FabZ of Buchnera aphidicola subsp. Acyrthosiphon pisum is a 3-hydroxyacyl-[acyl-carrier-protein] dehydratase, an enzyme of bacterial fatty acid synthesis.

Target sequence: MNVINNTLNIKKIFKILPHRYPFLLIDRVLNFEKFKYLQAIKNCSINEPYFQGHFSNEPVFPGVLIIESMAQAASILIYKSTGELNINKLYYFVGVDDTRFKKIAIPGDQIFIKVTILKSNKNILIFKNIAVVNNDIICKSKIVFAKKYLF

The site included a helical stretch from G63 to E68, a strand from Y92 to D97, and loops bearing H19, F23, H54, F55, P62 and F101. An 86-residue minibinder met it with its first and third helices.

Starting binder sequence: HSLINMEAVILFMLAILFEALEAAKKAKSLKEARKDFKRIAKKKYRQFSKEYPENAKLFKSKVKATKQDFELYLKQLFPKEEKKLR

All structures and binding outcomes here were computed, and none was measured. Each step mutated the binder, starting from the running best, and was judged against that design.

## Step 1: positions 10, 58 and 66

I10A, L58I and T66A left predicted binding about the same, and the starting design remained the running best. In helix 1, alanine still touched the target's F23 and E68, as isoleucine had. In helix 3, I58 kept target F93 but lost V94, while position 66 still only grazed V64. Modest trimming seemed tolerable.

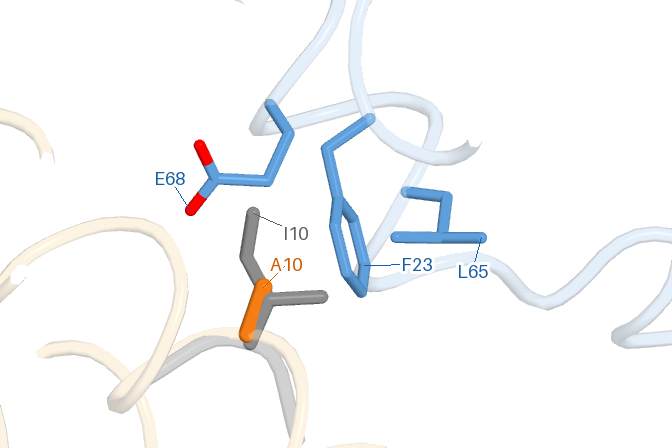
I10A beside target F23, L65 and E68, with the old side chain gray, the new one orange and target residues blue. Here and below, any dashes link polar atoms that lie close in one sampled model; some don't hold up in repeat predictions, and the text doesn't count them.

## Step 2: positions 10 and 72

With I10Y and L72D, computed binding fell sharply, and the pair was dropped. The complex could not be modelled reliably. Tyrosine may have crowded the space by target F23 and E68, or aspartate may have been a poor substitute for leucine's greasy contact with target F101, K103 and I104.

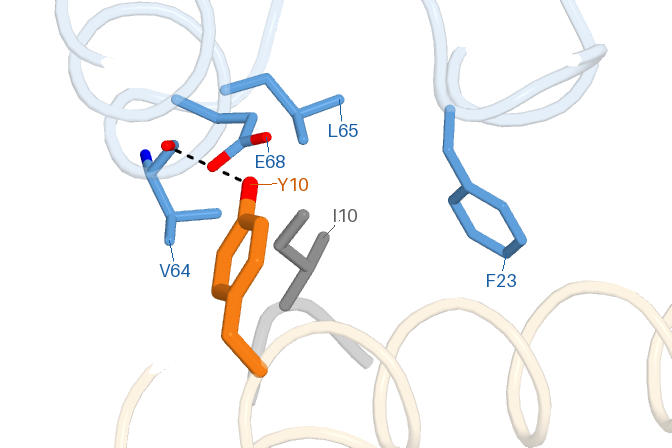
I10Y with target F23, V64, L65 and E68.

## Step 3: positions 10 and 25

I10R with K25Y made predicted binding far weaker and was discarded. No dependable binding geometry emerged. Since the binder's K25 had only brushed target S56, suspicion fell more on the long, charged arginine beside target F23, though neither mutation was tried alone.

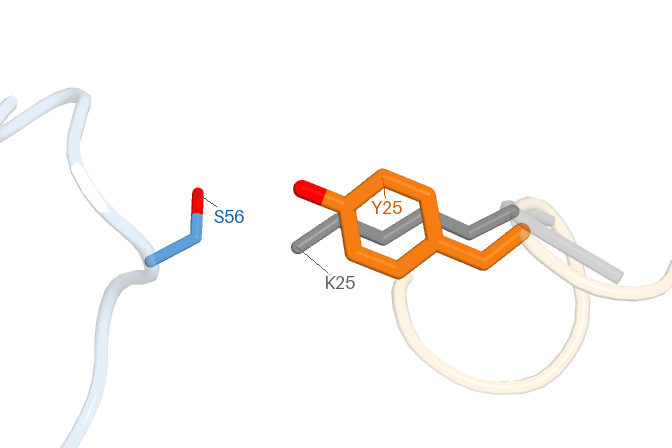
K25Y near target S56, with the variant laid onto the earlier design's pose.

## Step 4: positions 7 and 25

E7W and K25L produced no clear change in computed binding and were not kept. Tryptophan extended position 7's reach from target F23 to H19 and E68, and L25 met F55. Meanwhile the binder's I10 lost target F23 and its A65 lost T99, so gains and losses may have cancelled.

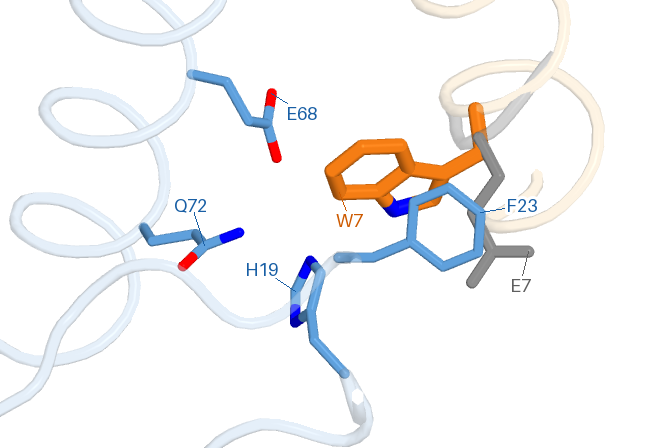
E7W among target H19, F23, E68 and Q72.

## Step 5: positions 3, 18 and 64

Predicted binding was weaker with L3H, F18W and K64M, and they were set aside. The binder's L3 had rested on target P18 and H19, its F18 had lain against H54, and its K64 had no lasting partner. The variant's placement was too uncertain to show which mutation mattered.

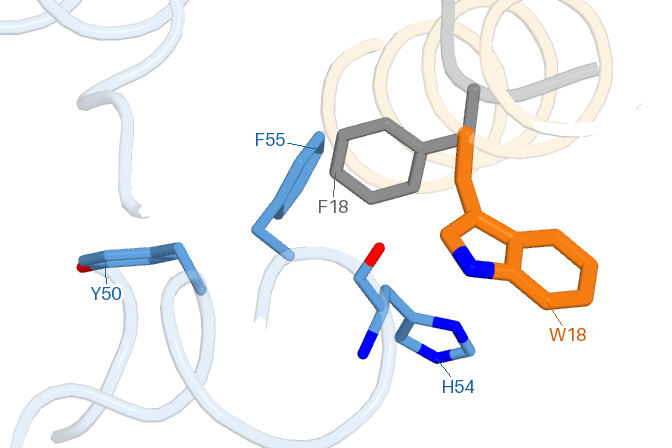
F18W near target Y50, H54 and F55.

## Step 6: positions 2 and 76

S2Y and Q76K raised computed binding and gave a new running best. Serine had scarcely reached target N88, whereas tyrosine lay against both N88 and F93. Position 76 touched target I104 before and after. The added aromatic surface was a plausible cause, although lysine could have contributed.

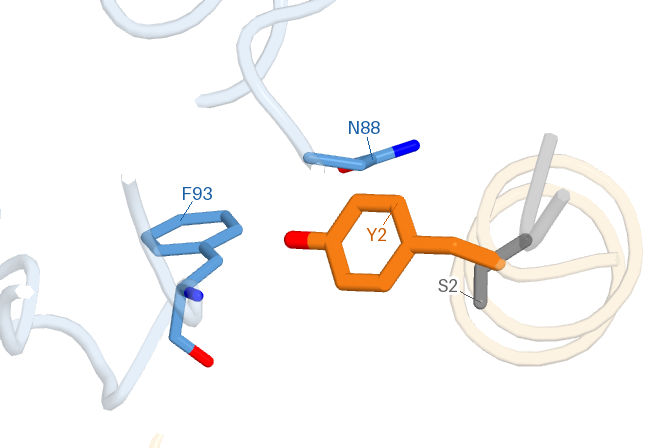
S2Y beside target N88 and F93.

## Step 7: positions 10 and 55

After I10L and N55L, predicted binding was stronger, and both were carried forward. Leucine at 10 kept target F23 but exchanged E68 for V64 and L65, nonpolar neighbors well suited to it. Moving the side chain's branch point outward may have improved the fit. Position 55, in a binder loop, made no consistent target contact in either form.

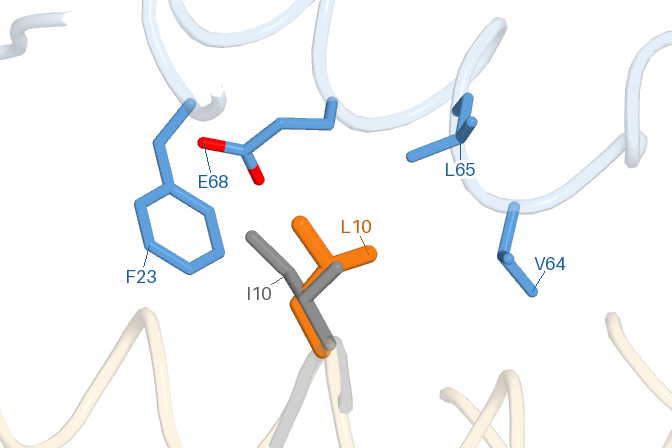
I10L with target F23, V64, L65 and E68.

## Step 8: positions 17 and 77

L17P and L77I sent computed binding steeply down and were dropped. The two leucines had touched target P62 and F55, respectively, and the variant could not be placed with confidence. Proline lacks the amide hydrogen that a helix needs, so distortion of helix 1 was a likely explanation.

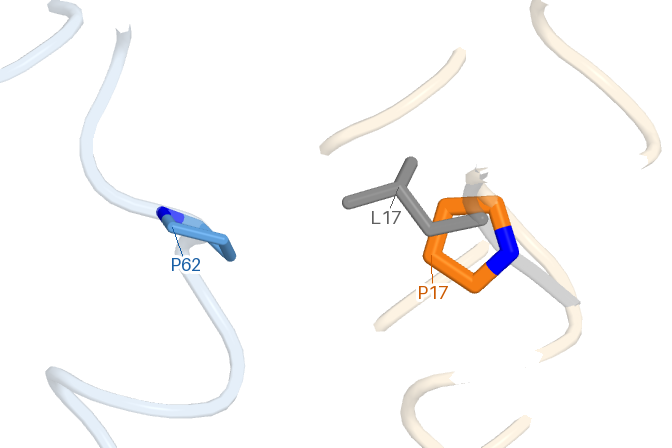
L17P near target P62, with the variant laid onto the earlier design's pose.

## Step 9: positions 69, 72 and 77

The combination of D69L, L72D and L77K had far weaker predicted binding and was abandoned. No reliable complex was obtained. Leucine could not reproduce D69's hydrogen bond to the backbone of target G63, while charged residues replaced the leucines facing the target's F101 to I104 loop and F55. Any of these reversals of polarity could have been costly.

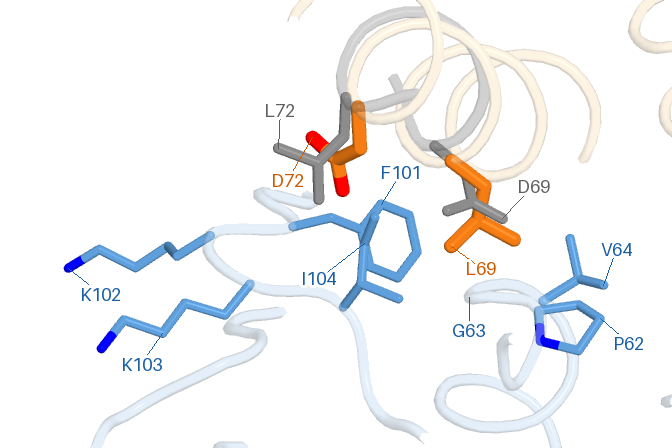
D69L and L72D by target P62 to V64 and F101 to I104, with the variant laid onto the earlier design's pose.

## Step 10: positions 7, 18 and 66

Computed binding went down with E7Y, F18Q and T66L, leaving the running best in place. Y7 still touched target F23, position 18 traded contact with P62 for a hydrogen bond to H54, and L66 pressed more closely on V64. The binder's D69 also gained a hydrogen bond to that valine's backbone. These contacts did not explain the decline.

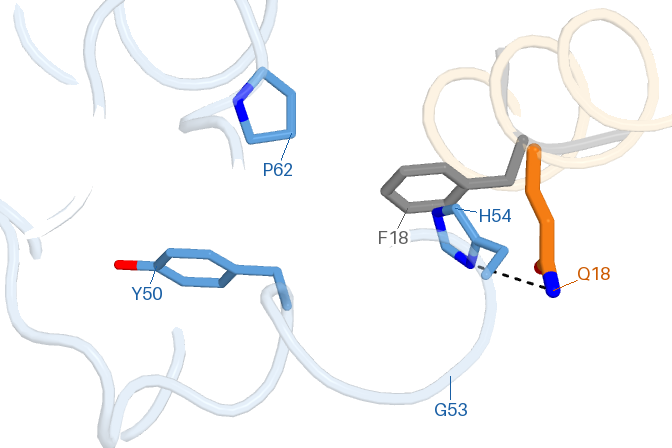
F18Q with target Y50, G53, H54 and P62.

## Step 11: positions 7 and 69

E7Q and D69Q weakened predicted binding greatly and were not adopted. Q7 stayed against target F23. Q69 preserved the hydrogen bond to target G63 and added another to the F61 backbone. Elsewhere, however, the binder's K62 lost a salt bridge with target E68, a possible but unproven source of the penalty.

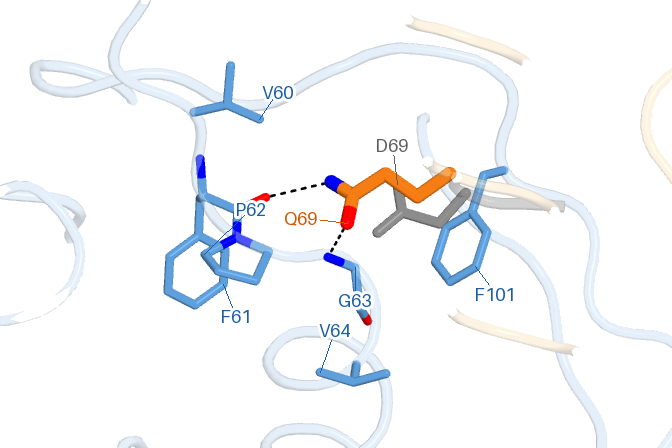
D69Q beside target V60 to V64 and F101.

## Step 12: positions 18, 61 and 62

F18Q, S61K and K62L together strengthened predicted binding, and the variant became the running best. K61 replaced serine's hydrogen bond to the target V96 backbone with a salt bridge to D97. L62 gave up lysine's contacts with target E68 and F93 and nestled against I67 and V96. Q18 shifted from target P62 to H54 and F55.

Helix 3 now matched charge with charge and nonpolar surface with nonpolar surface, which may have outweighed contacts lost elsewhere. F18Q had also appeared in the decline at step 10, so its own value remained unclear.

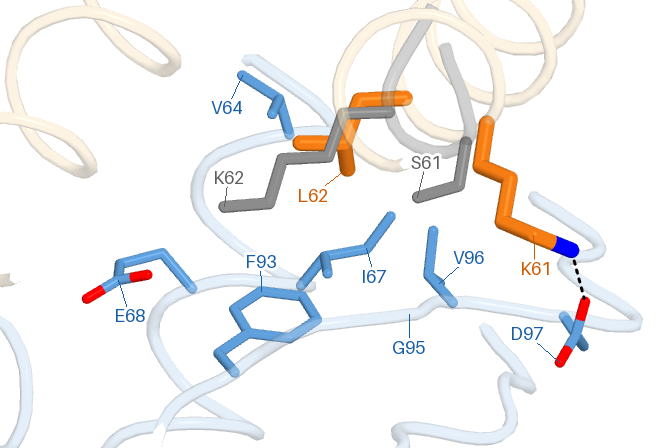
K62L and S61K with target V64, I67, E68, F93 and G95 to D97.

## Step 13: positions 1 and 72

H1N and L72A lowered computed binding and were discarded. Position 1 had no stable partner before or after. Leucine at 72 had spanned target F101, K102, K103 and I104, and alanine held none of them. That lost packing probably caused the decline, consistent with both L72D variants.

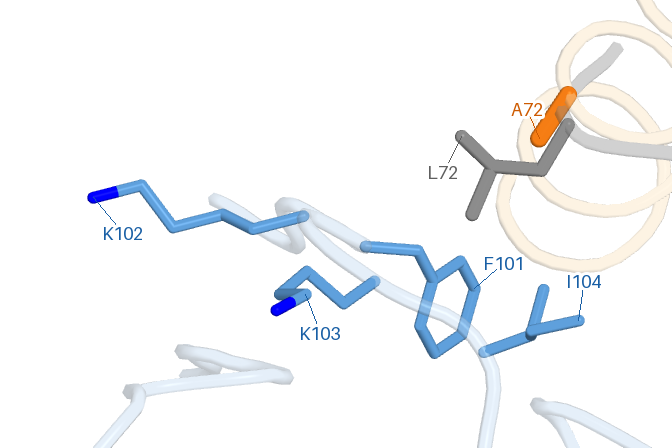
L72A opposite target F101 to I104.

## Step 14: positions 2 and 3

Predicted binding held roughly level with Y2W and L3N, which were not retained. Tryptophan touched target N88 but lost tyrosine's contacts with Y92 and F93, including a backbone hydrogen bond. Asparagine let go of target P18 and H19. A regained salt bridge between binder K76 and target E58 may have compensated.

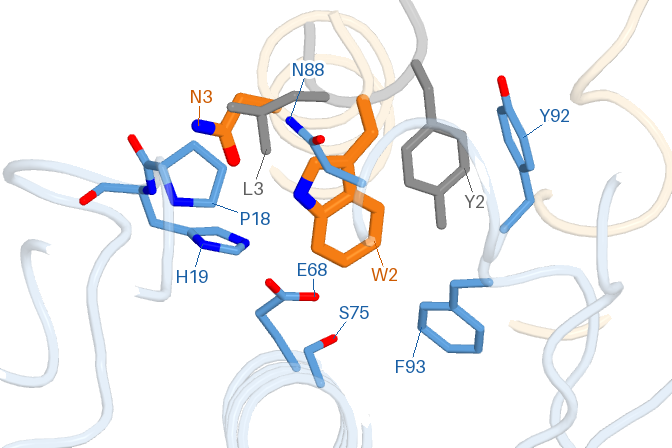
Y2W and L3N amid target P18, H19, N88, Y92 and F93.

## Step 15: positions 7 and 22

E7Q with E22R made little difference to computed binding, so the running best stood. Glutamine preserved the contact with target F23, while arginine lost E22's hydrogen bond to target H54. Neither glutamate appeared essential.

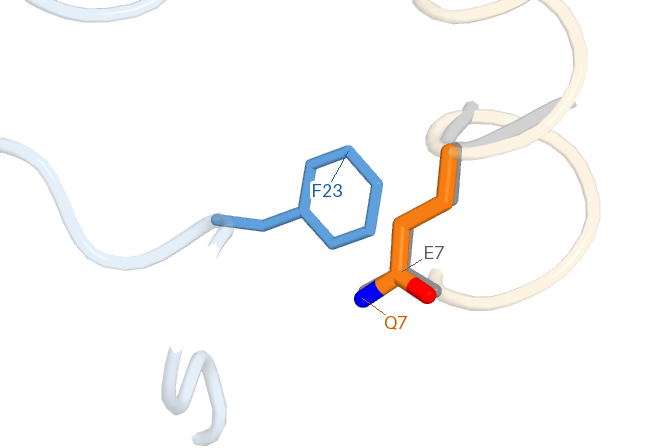
E7Q beside target F23.

## Step 16: positions 7 and 69

E7Q and D69Q, applied to the current running best, left predicted binding essentially unchanged and were not kept. Q7 again touched target F23, and Q69 again bonded to the F61 and G63 backbone. Unlike in step 11, binder position 62 was leucine, with no salt bridge to lose, and it gained contact with target V64. That difference may explain why the same pair was now tolerated.

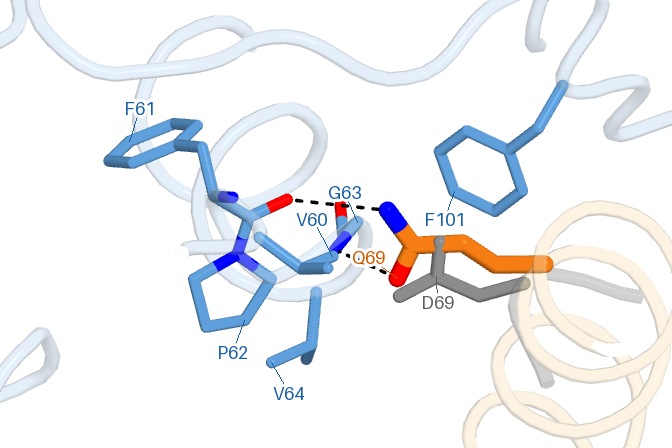
D69Q with target V60 to V64 and F101.

## Step 17: positions 3 and 21

Computed binding stayed about even with L3R and L21F, and neither was carried forward. Arginine lost leucine's contact with target P18 and H19, while F21 kept the contact with F55. The binder's L14 gained target H54 as its L17 lost P62, suggesting a rearrangement without net benefit.

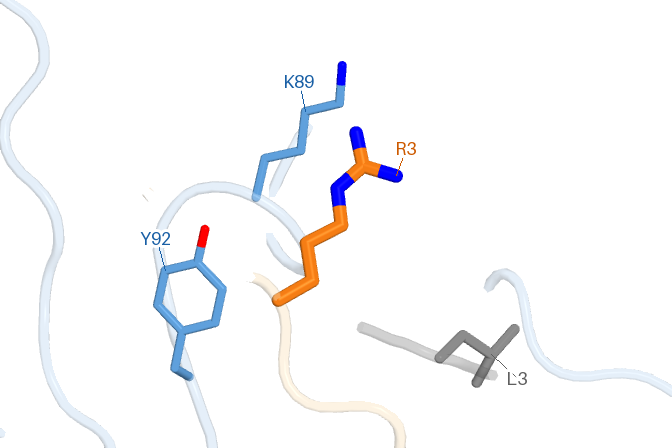
L3R near target K89 and Y92, with the old binder laid onto the new pose.

## What the predictions favor

The best design overall came from step 12 and carried S2Y, I10L, F18Q, N55L, S61K, K62L and Q76K. Its interface was modelled with confidence, and its predicted binding was far stronger than the starting design's.

Final binder sequence: HYLINMEAVLLFMLAILQEALEAAKKAKSLKEARKDFKRIAKKKYRQFSKEYPELAKLFKKLVKATKQDFELYLKKLFPKEEKKLR

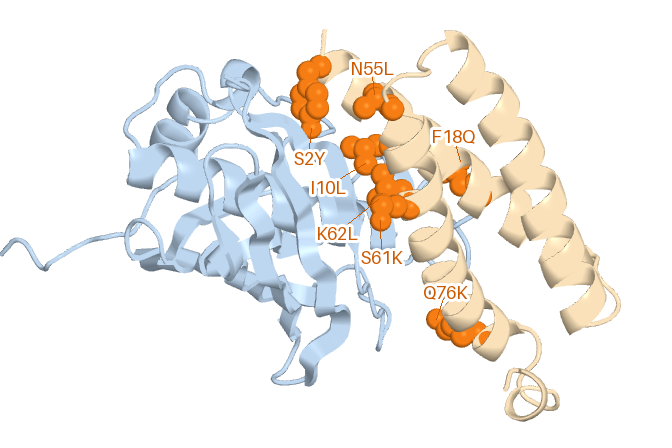
The final complex, with the target pale blue, the binder pale orange and side chains that differ from the start as orange spheres.

On helix 1, the predictions favored an aromatic residue at binder position 2, near target F93, and leucine at 10, against F23, with L14 and L17 covering P62. On helix 3, they favored lysine at 61 opposite target D97, leucine at 62 against I67 and V96, a hydrogen-bonding side chain at 69 for the G63 backbone, and leucine at 72 across the F101 to I104 loop. Binder positions 3, 7 and 22 seemed more permissive.

Because mutations came in groups, these preferences remained inferences. The predictions argued against tyrosine or arginine at binder position 10, proline within helix 1, and alanine or aspartate at 72.